Editing a nanobody against a yeast DNA repair methyltransferase

The target is 6-O-methylguanine-DNA methyltransferase from Saccharomycetales: MNLDDEKKAFHYAVYDTVSRIPHGNVTTYGHIAYLIGRPQNSRQVGSSLKHLRYIRERLNQEGAGLGEVPWWRVVNSAGIISPRNFGEFEQATLLRGEGVVVSERHKMDLEQYGWFPDDVE

The starting nanobody, numbered sequentially like the target, is: QVKLEESGGGLVQAGRSLRLSCAASEHLSSLLLMGWFRQAPGKERESVAVIEGTGDATSYADSVKGRFTISRDNAKKTLYLQMNSLKPEDTAVYYCAAVSRGSGEFDSWGQGTQVTVSS

All structures and outcomes here are computed predictions, and none comes from an experiment.

How does the starting nanobody fare with L32V, T58D and F106Y together? It ranks worse, so the parent sequence, the best design so far, stays. In CDR1, L32 rests against target W71, W72 and L94, whereas the shorter valine only grazes T93 and L94. Binder position 58 trades a faint contact with target T93 for one with F89, and Y106 adds a hydrogen bond to target E90. The pose also changes, and no single edit can be blamed.

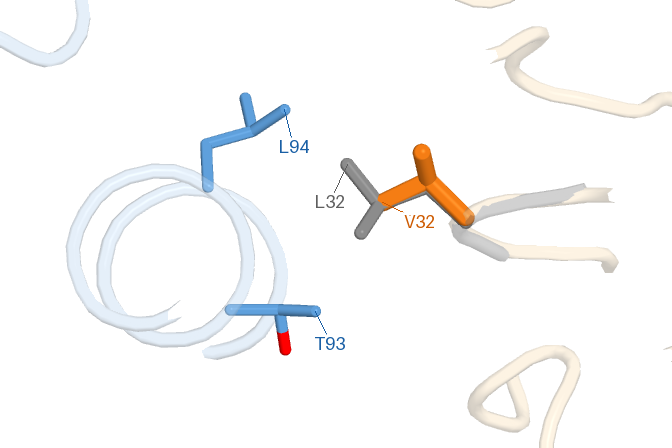
L32V near target T93 and L94, with the old binder laid onto the new pose; old side chains are gray, new ones orange and target residues blue. In every panel, a dashed line is a polar contact in that particular model; some don't hold up in repeat predictions, and the text doesn't count them.

What does A57S do in CDR2? It ranks better and is carried forward. The alanine only brushes target T93, R96 and G97, while serine sits against T93 and hydrogen-bonds to its backbone. The hydroxyl probably helps by adding a polar anchor with very little bulk.

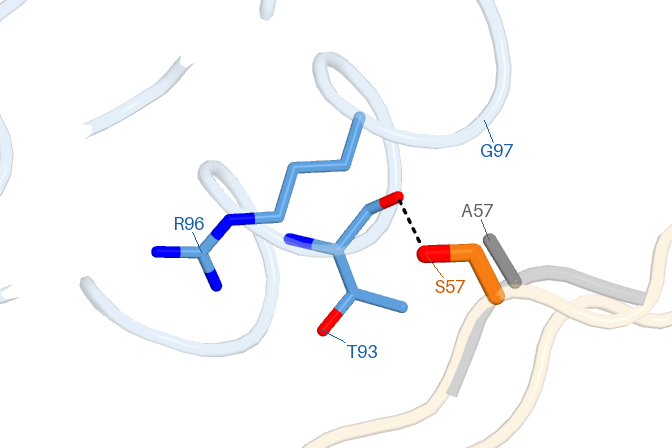
A57S beside target T93, R96 and G97.

Is G104S, in CDR3, an improvement? It is predicted to be very harmful and is dropped. The glycine lies lightly against target L52, W71 and F86, and with serine the model cannot place the binder reliably. In this sequence the loop may need glycine's flexibility or small size.

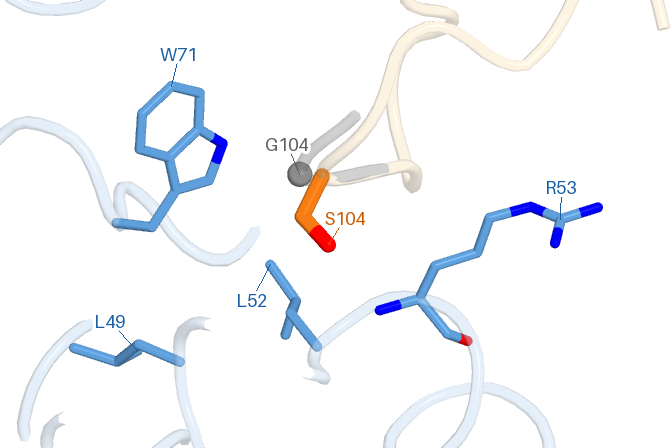
G104S with target L49, L52, R53 and W71, the variant laid onto the earlier design's pose.

What happens when CDR3 takes R101T? The variant is a poorer predicted binder, and arginine stays. R101 forms a salt bridge with target E68. Threonine still touches that glutamate but is short and uncharged, so the missing charge pair is the likely cost.

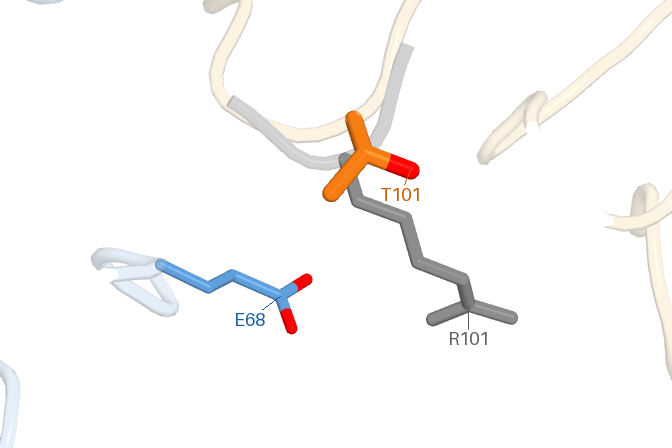
R101T next to target E68.

How do E52L, R101H and E105V do as a set? They rank far worse, and none is kept. In the parent sequence, E52 skims target T93, L94 and G97, R101 pairs with target E68, and E105 leans on target F86. The variant has no dependable pose. Weakening the charge pair with E68 could contribute, but the three effects cannot be separated.

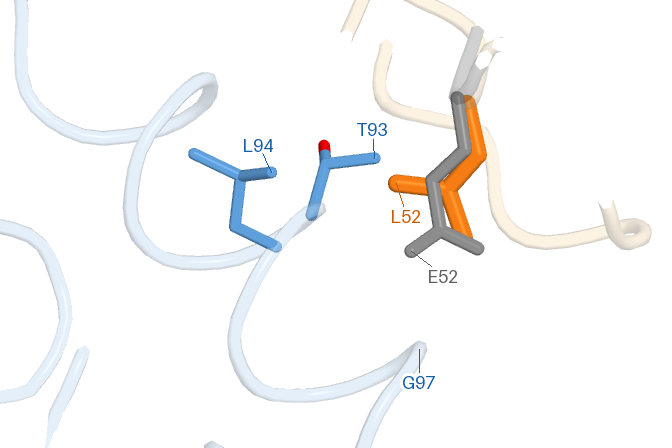
E52L near target T93, L94 and G97.

Where does V99R, in CDR3, leave the design? It is far inferior by the score and is set aside. Valine hardly reaches target F86, while arginine presses against W71 and E90. Meanwhile binder V50 loses its contact with target F89, suggesting that fitting the long side chain into this version of the loop disturbs the interface elsewhere.

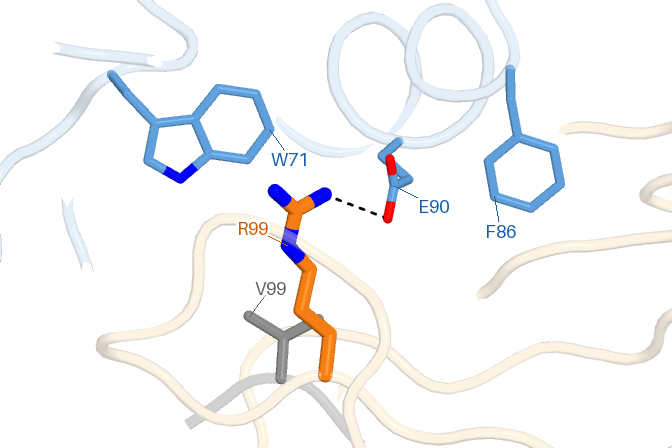
V99R among target W71, F86 and E90.

What comes of combining L33E, G104A and F106Y? The combination is predicted to be severely damaging, so the parent sequence stands. Binder L33 normally lies against target E90, T93 and L94, G104 near L52, W71 and F86, and F106 against E90. No credible pose emerges for the variant. A glutamate at 33 might repel target E90, and alanine might constrain the loop, but neither is tested alone.

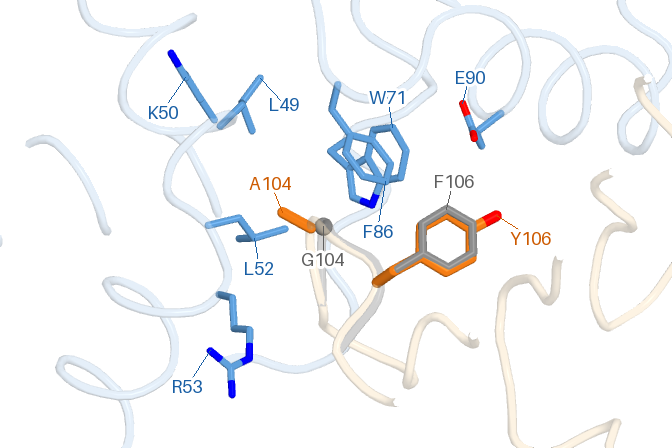
G104A and F106Y with target L49, K50, L52, R53, W71, F86 and E90, the variant laid onto the earlier design's pose.

Does reversing a CDR2 charge with E52K matter? It ranks worse and is not kept. Glutamate has only glancing contacts with target T93, L94 and G97, while lysine settles against L94. That closer contact does not explain the decline.

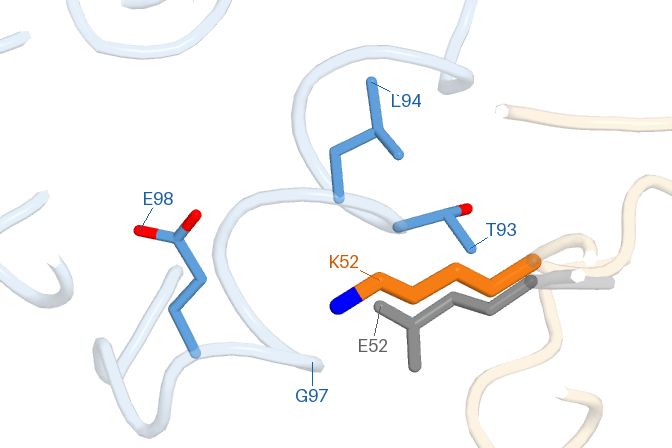
E52K with target T93, L94, G97 and E98.

What does F106Y do by itself in CDR3? It is predicted to be helpful and joins the parent sequence. Phenylalanine rests on target E90. Tyrosine keeps that contact, adds a hydrogen bond to E90 and also meets F86. A ring bearing a hydroxyl seems well suited to this acidic neighbor, a benefit that the two earlier combinations did not reveal.

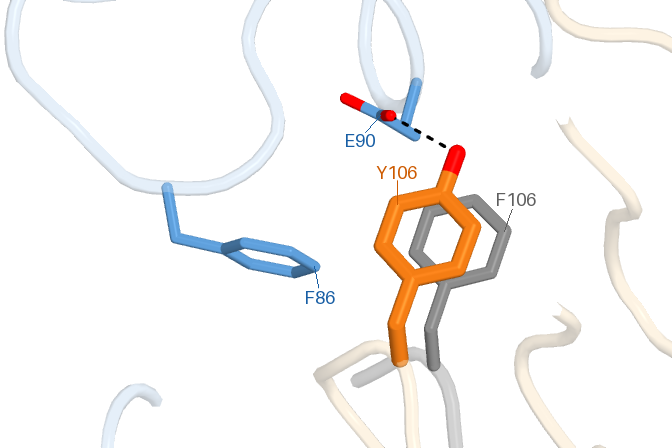
F106Y beside target F86 and E90.

With Y106 in place, how does V99R fare? It ranks far worse, and valine remains. V99 now has no consistent contact with the target, and arginine once more lies against W71 and E90. This time binder E105 loses a salt bridge with target R53, so the new contacts again appear to come at a neighbor's expense.

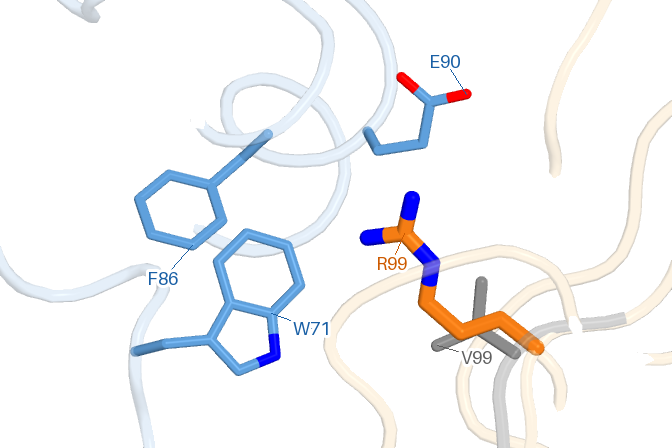
V99R in the Y106 background, with target W71, F86 and E90.

What follows from S57D in CDR2? The result is a much poorer predicted binder, so serine stays. Aspartate touches target R96 but gives up both the packing on T93 and the hydrogen bond to its backbone. At neutral pH a carboxylate cannot donate a hydrogen bond as a hydroxyl can, which may be why a nearby positive charge does not compensate.

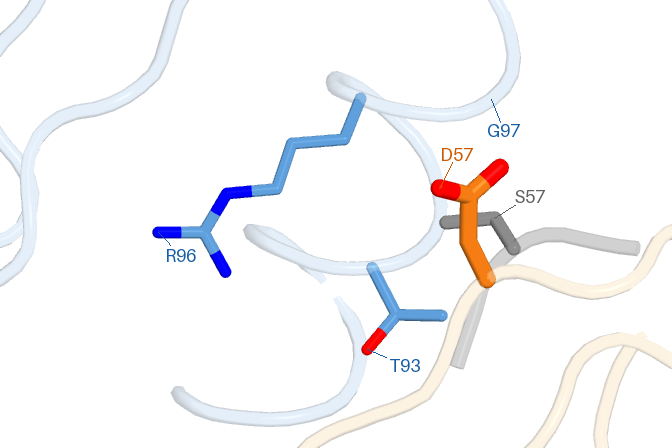
S57D near target T93, R96 and G97.

And what about S57Q at the same position? It is predicted to be very harmful and is discarded. Serine's hold on target T93 gives way to a complex the model cannot settle. Glutamine can donate hydrogen bonds, but it is probably too long for a spot so close to the target's helix.

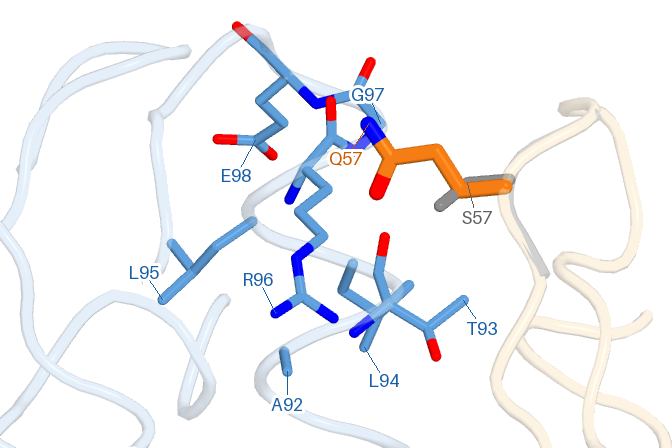
S57Q along target residues A92 to E98, the variant laid onto the earlier design's pose.

How does a round combining T54D, V99R and G104S turn out? It is superior by the score, and all three edits are carried forward. Binder position 54 makes no lasting contact before or after. R99, unlike the valine, packs and forms a salt bridge with target E90, and hydrogen-bonds to the backbone of F86. Where glycine made only light contacts, S104 hydrogen-bonds to the backbone of target L49 and K50 and nestles against L52, W71 and F86. Binder E105 loses its salt bridge with target R53, and Y106 its contact with F86.

V99R and G104S each rank far worse alone, although G104S is tested singly only before F106Y is adopted. Together they may support a different arrangement of CDR3, but this round cannot assign the credit or exclude a role for D54.

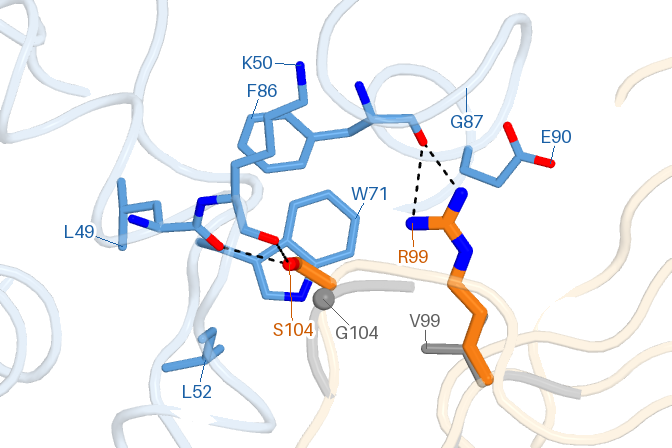
G104S and V99R with target L49, K50, L52, W71, F86, G87 and E90.

What is the effect of R99I on this new parent sequence? It is predicted to be tolerated, ranking about the same, and arginine is retained. Isoleucine loses the salt bridge with target E90 and the hydrogen bond to F86. It packs against F86 instead, while binder S104 stops doing so. The arginine's polar contacts therefore look dispensable here, perhaps because nonpolar packing makes up for them.

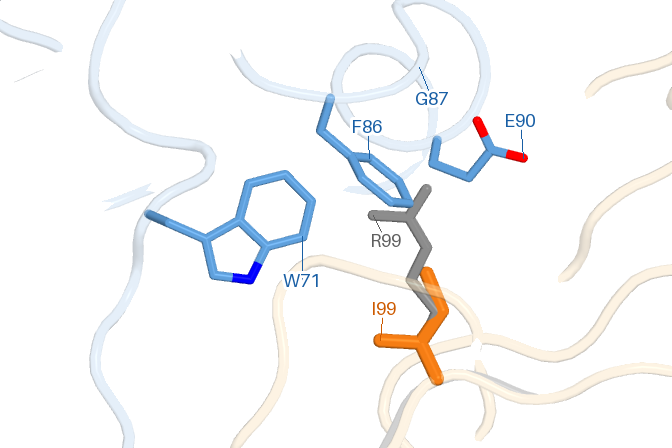
R99I among target W71, F86, G87 and E90.

How does CDR2 respond to V50Q? The design ranks far worse, and the edit is dropped. Valine fits against target F89, E90 and T93, whereas the glutamine variant yields no trustworthy pose. A compact nonpolar side chain plausibly suits the F89 ring better than a longer one with an amide to satisfy.

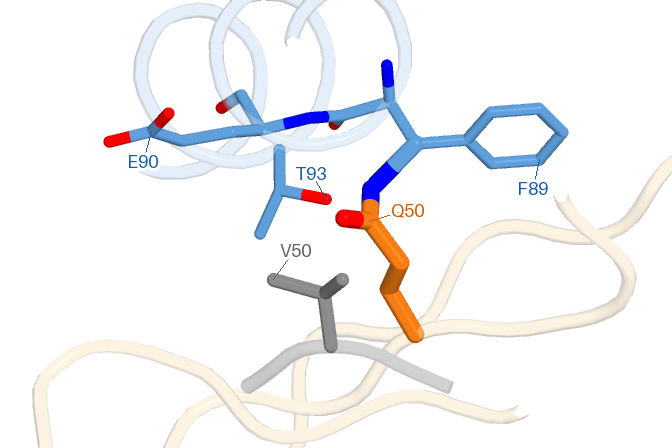
V50Q facing target F89, E90 and T93.

Does S57Y change the ranking? It is far inferior by the score, leaving serine in place. The parent's contact and hydrogen bond with target T93 are replaced by an uncertain pose. Tyrosine also has a hydroxyl, but at the far end of a large ring. Taken with aspartate and glutamine, it suggests that only a small residue fits here.

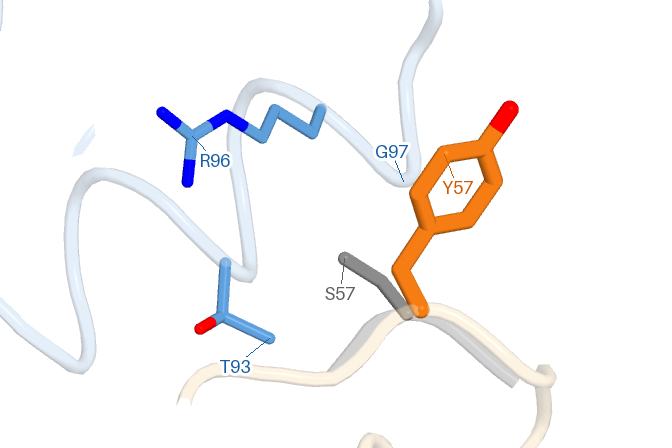
S57Y beside target T93, R96 and G97.

What does L32Q do alone in CDR1? It is predicted to be highly damaging, and leucine stays. Glutamine keeps the contacts with target W72 and L94 but loses W71, and it hydrogen-bonds to E68. Binder R101 loses its own salt bridge with E68, while S59 gains a hydrogen bond to target R96. The added hydrogen bonds apparently cannot repay the lost aromatic contact and charge pair.

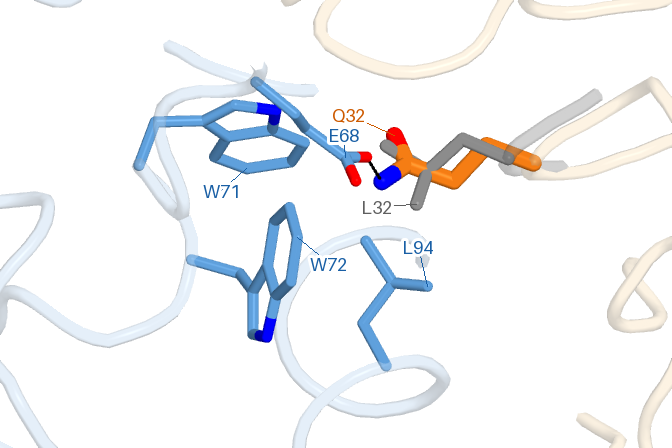
L32Q with target E68, W71, W72 and L94.

How does G102E in CDR3 compare with the parent sequence? It ranks worse and is not adopted. Like glycine, glutamate only skirts target L52, R53 and R56, forming no salt bridge with either arginine. Binder S100 gains a hydrogen bond to target R53, but V50 loses contact with F89. A small shift of the binder may be responsible.

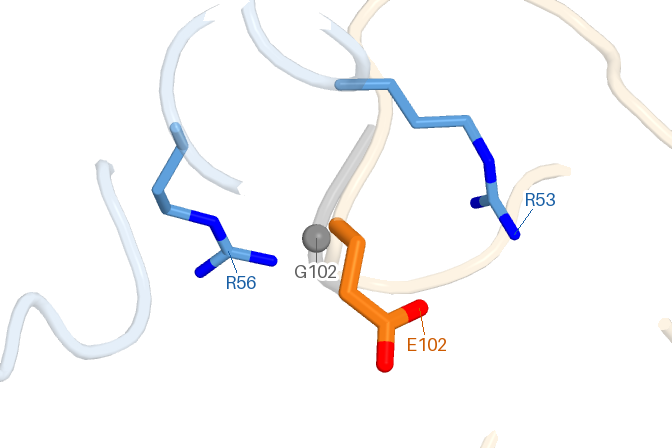
G102E near target R53 and R56.

The best design overall carries T54D, A57S, V99R, G104S and F106Y. It ranks far better than the start, and its interface is predicted with confidence.

Its sequence is: QVKLEESGGGLVQAGRSLRLSCAASEHLSSLLLMGWFRQAPGKERESVAVIEGDGDSTSYADSVKGRFTISRDNAKKTLYLQMNSLKPEDTAVYYCAARSRGSSEYDSWGQGTQVTVSS

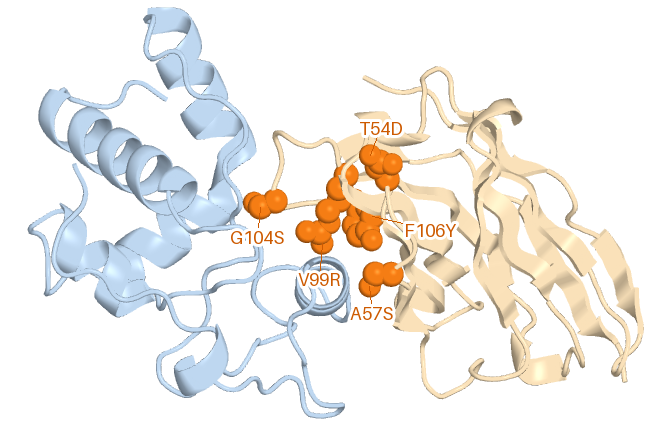
The whole final complex, with the target pale blue, the binder pale orange and the side chains that differ from the start as orange spheres.

What does this target want from a binder? The predictions favor nonpolar side chains over its hydrophobic patches: binder L32 on target W71, W72 and L94, L33 on E90 and L94, and V50 on F89 and T93. Framework S47 and A61, along with S59 in CDR2, also cover target F89. They favor well-placed hydroxyls too, with a small serine at binder 57 reaching the backbone of target T93 and a tyrosine at 106 reaching E90.

Among the modelled charge pairs, binder R101 with target E68 has the best support. Binder D107 with target R53 and binder K65 with target E104 are present but untested. Binder S104 is favored only in the company of D54, Y106 and either arginine or isoleucine at 99, so these positions are best judged together.

The predictions argue against glutamine at binder 32 or 50, anything larger than serine at 57, lysine at 52, threonine at 101 and glutamate at 102. They also discourage arginine at 99 or serine at 104 as isolated edits, and any new contact that costs an established one on target W71, F89 or E68.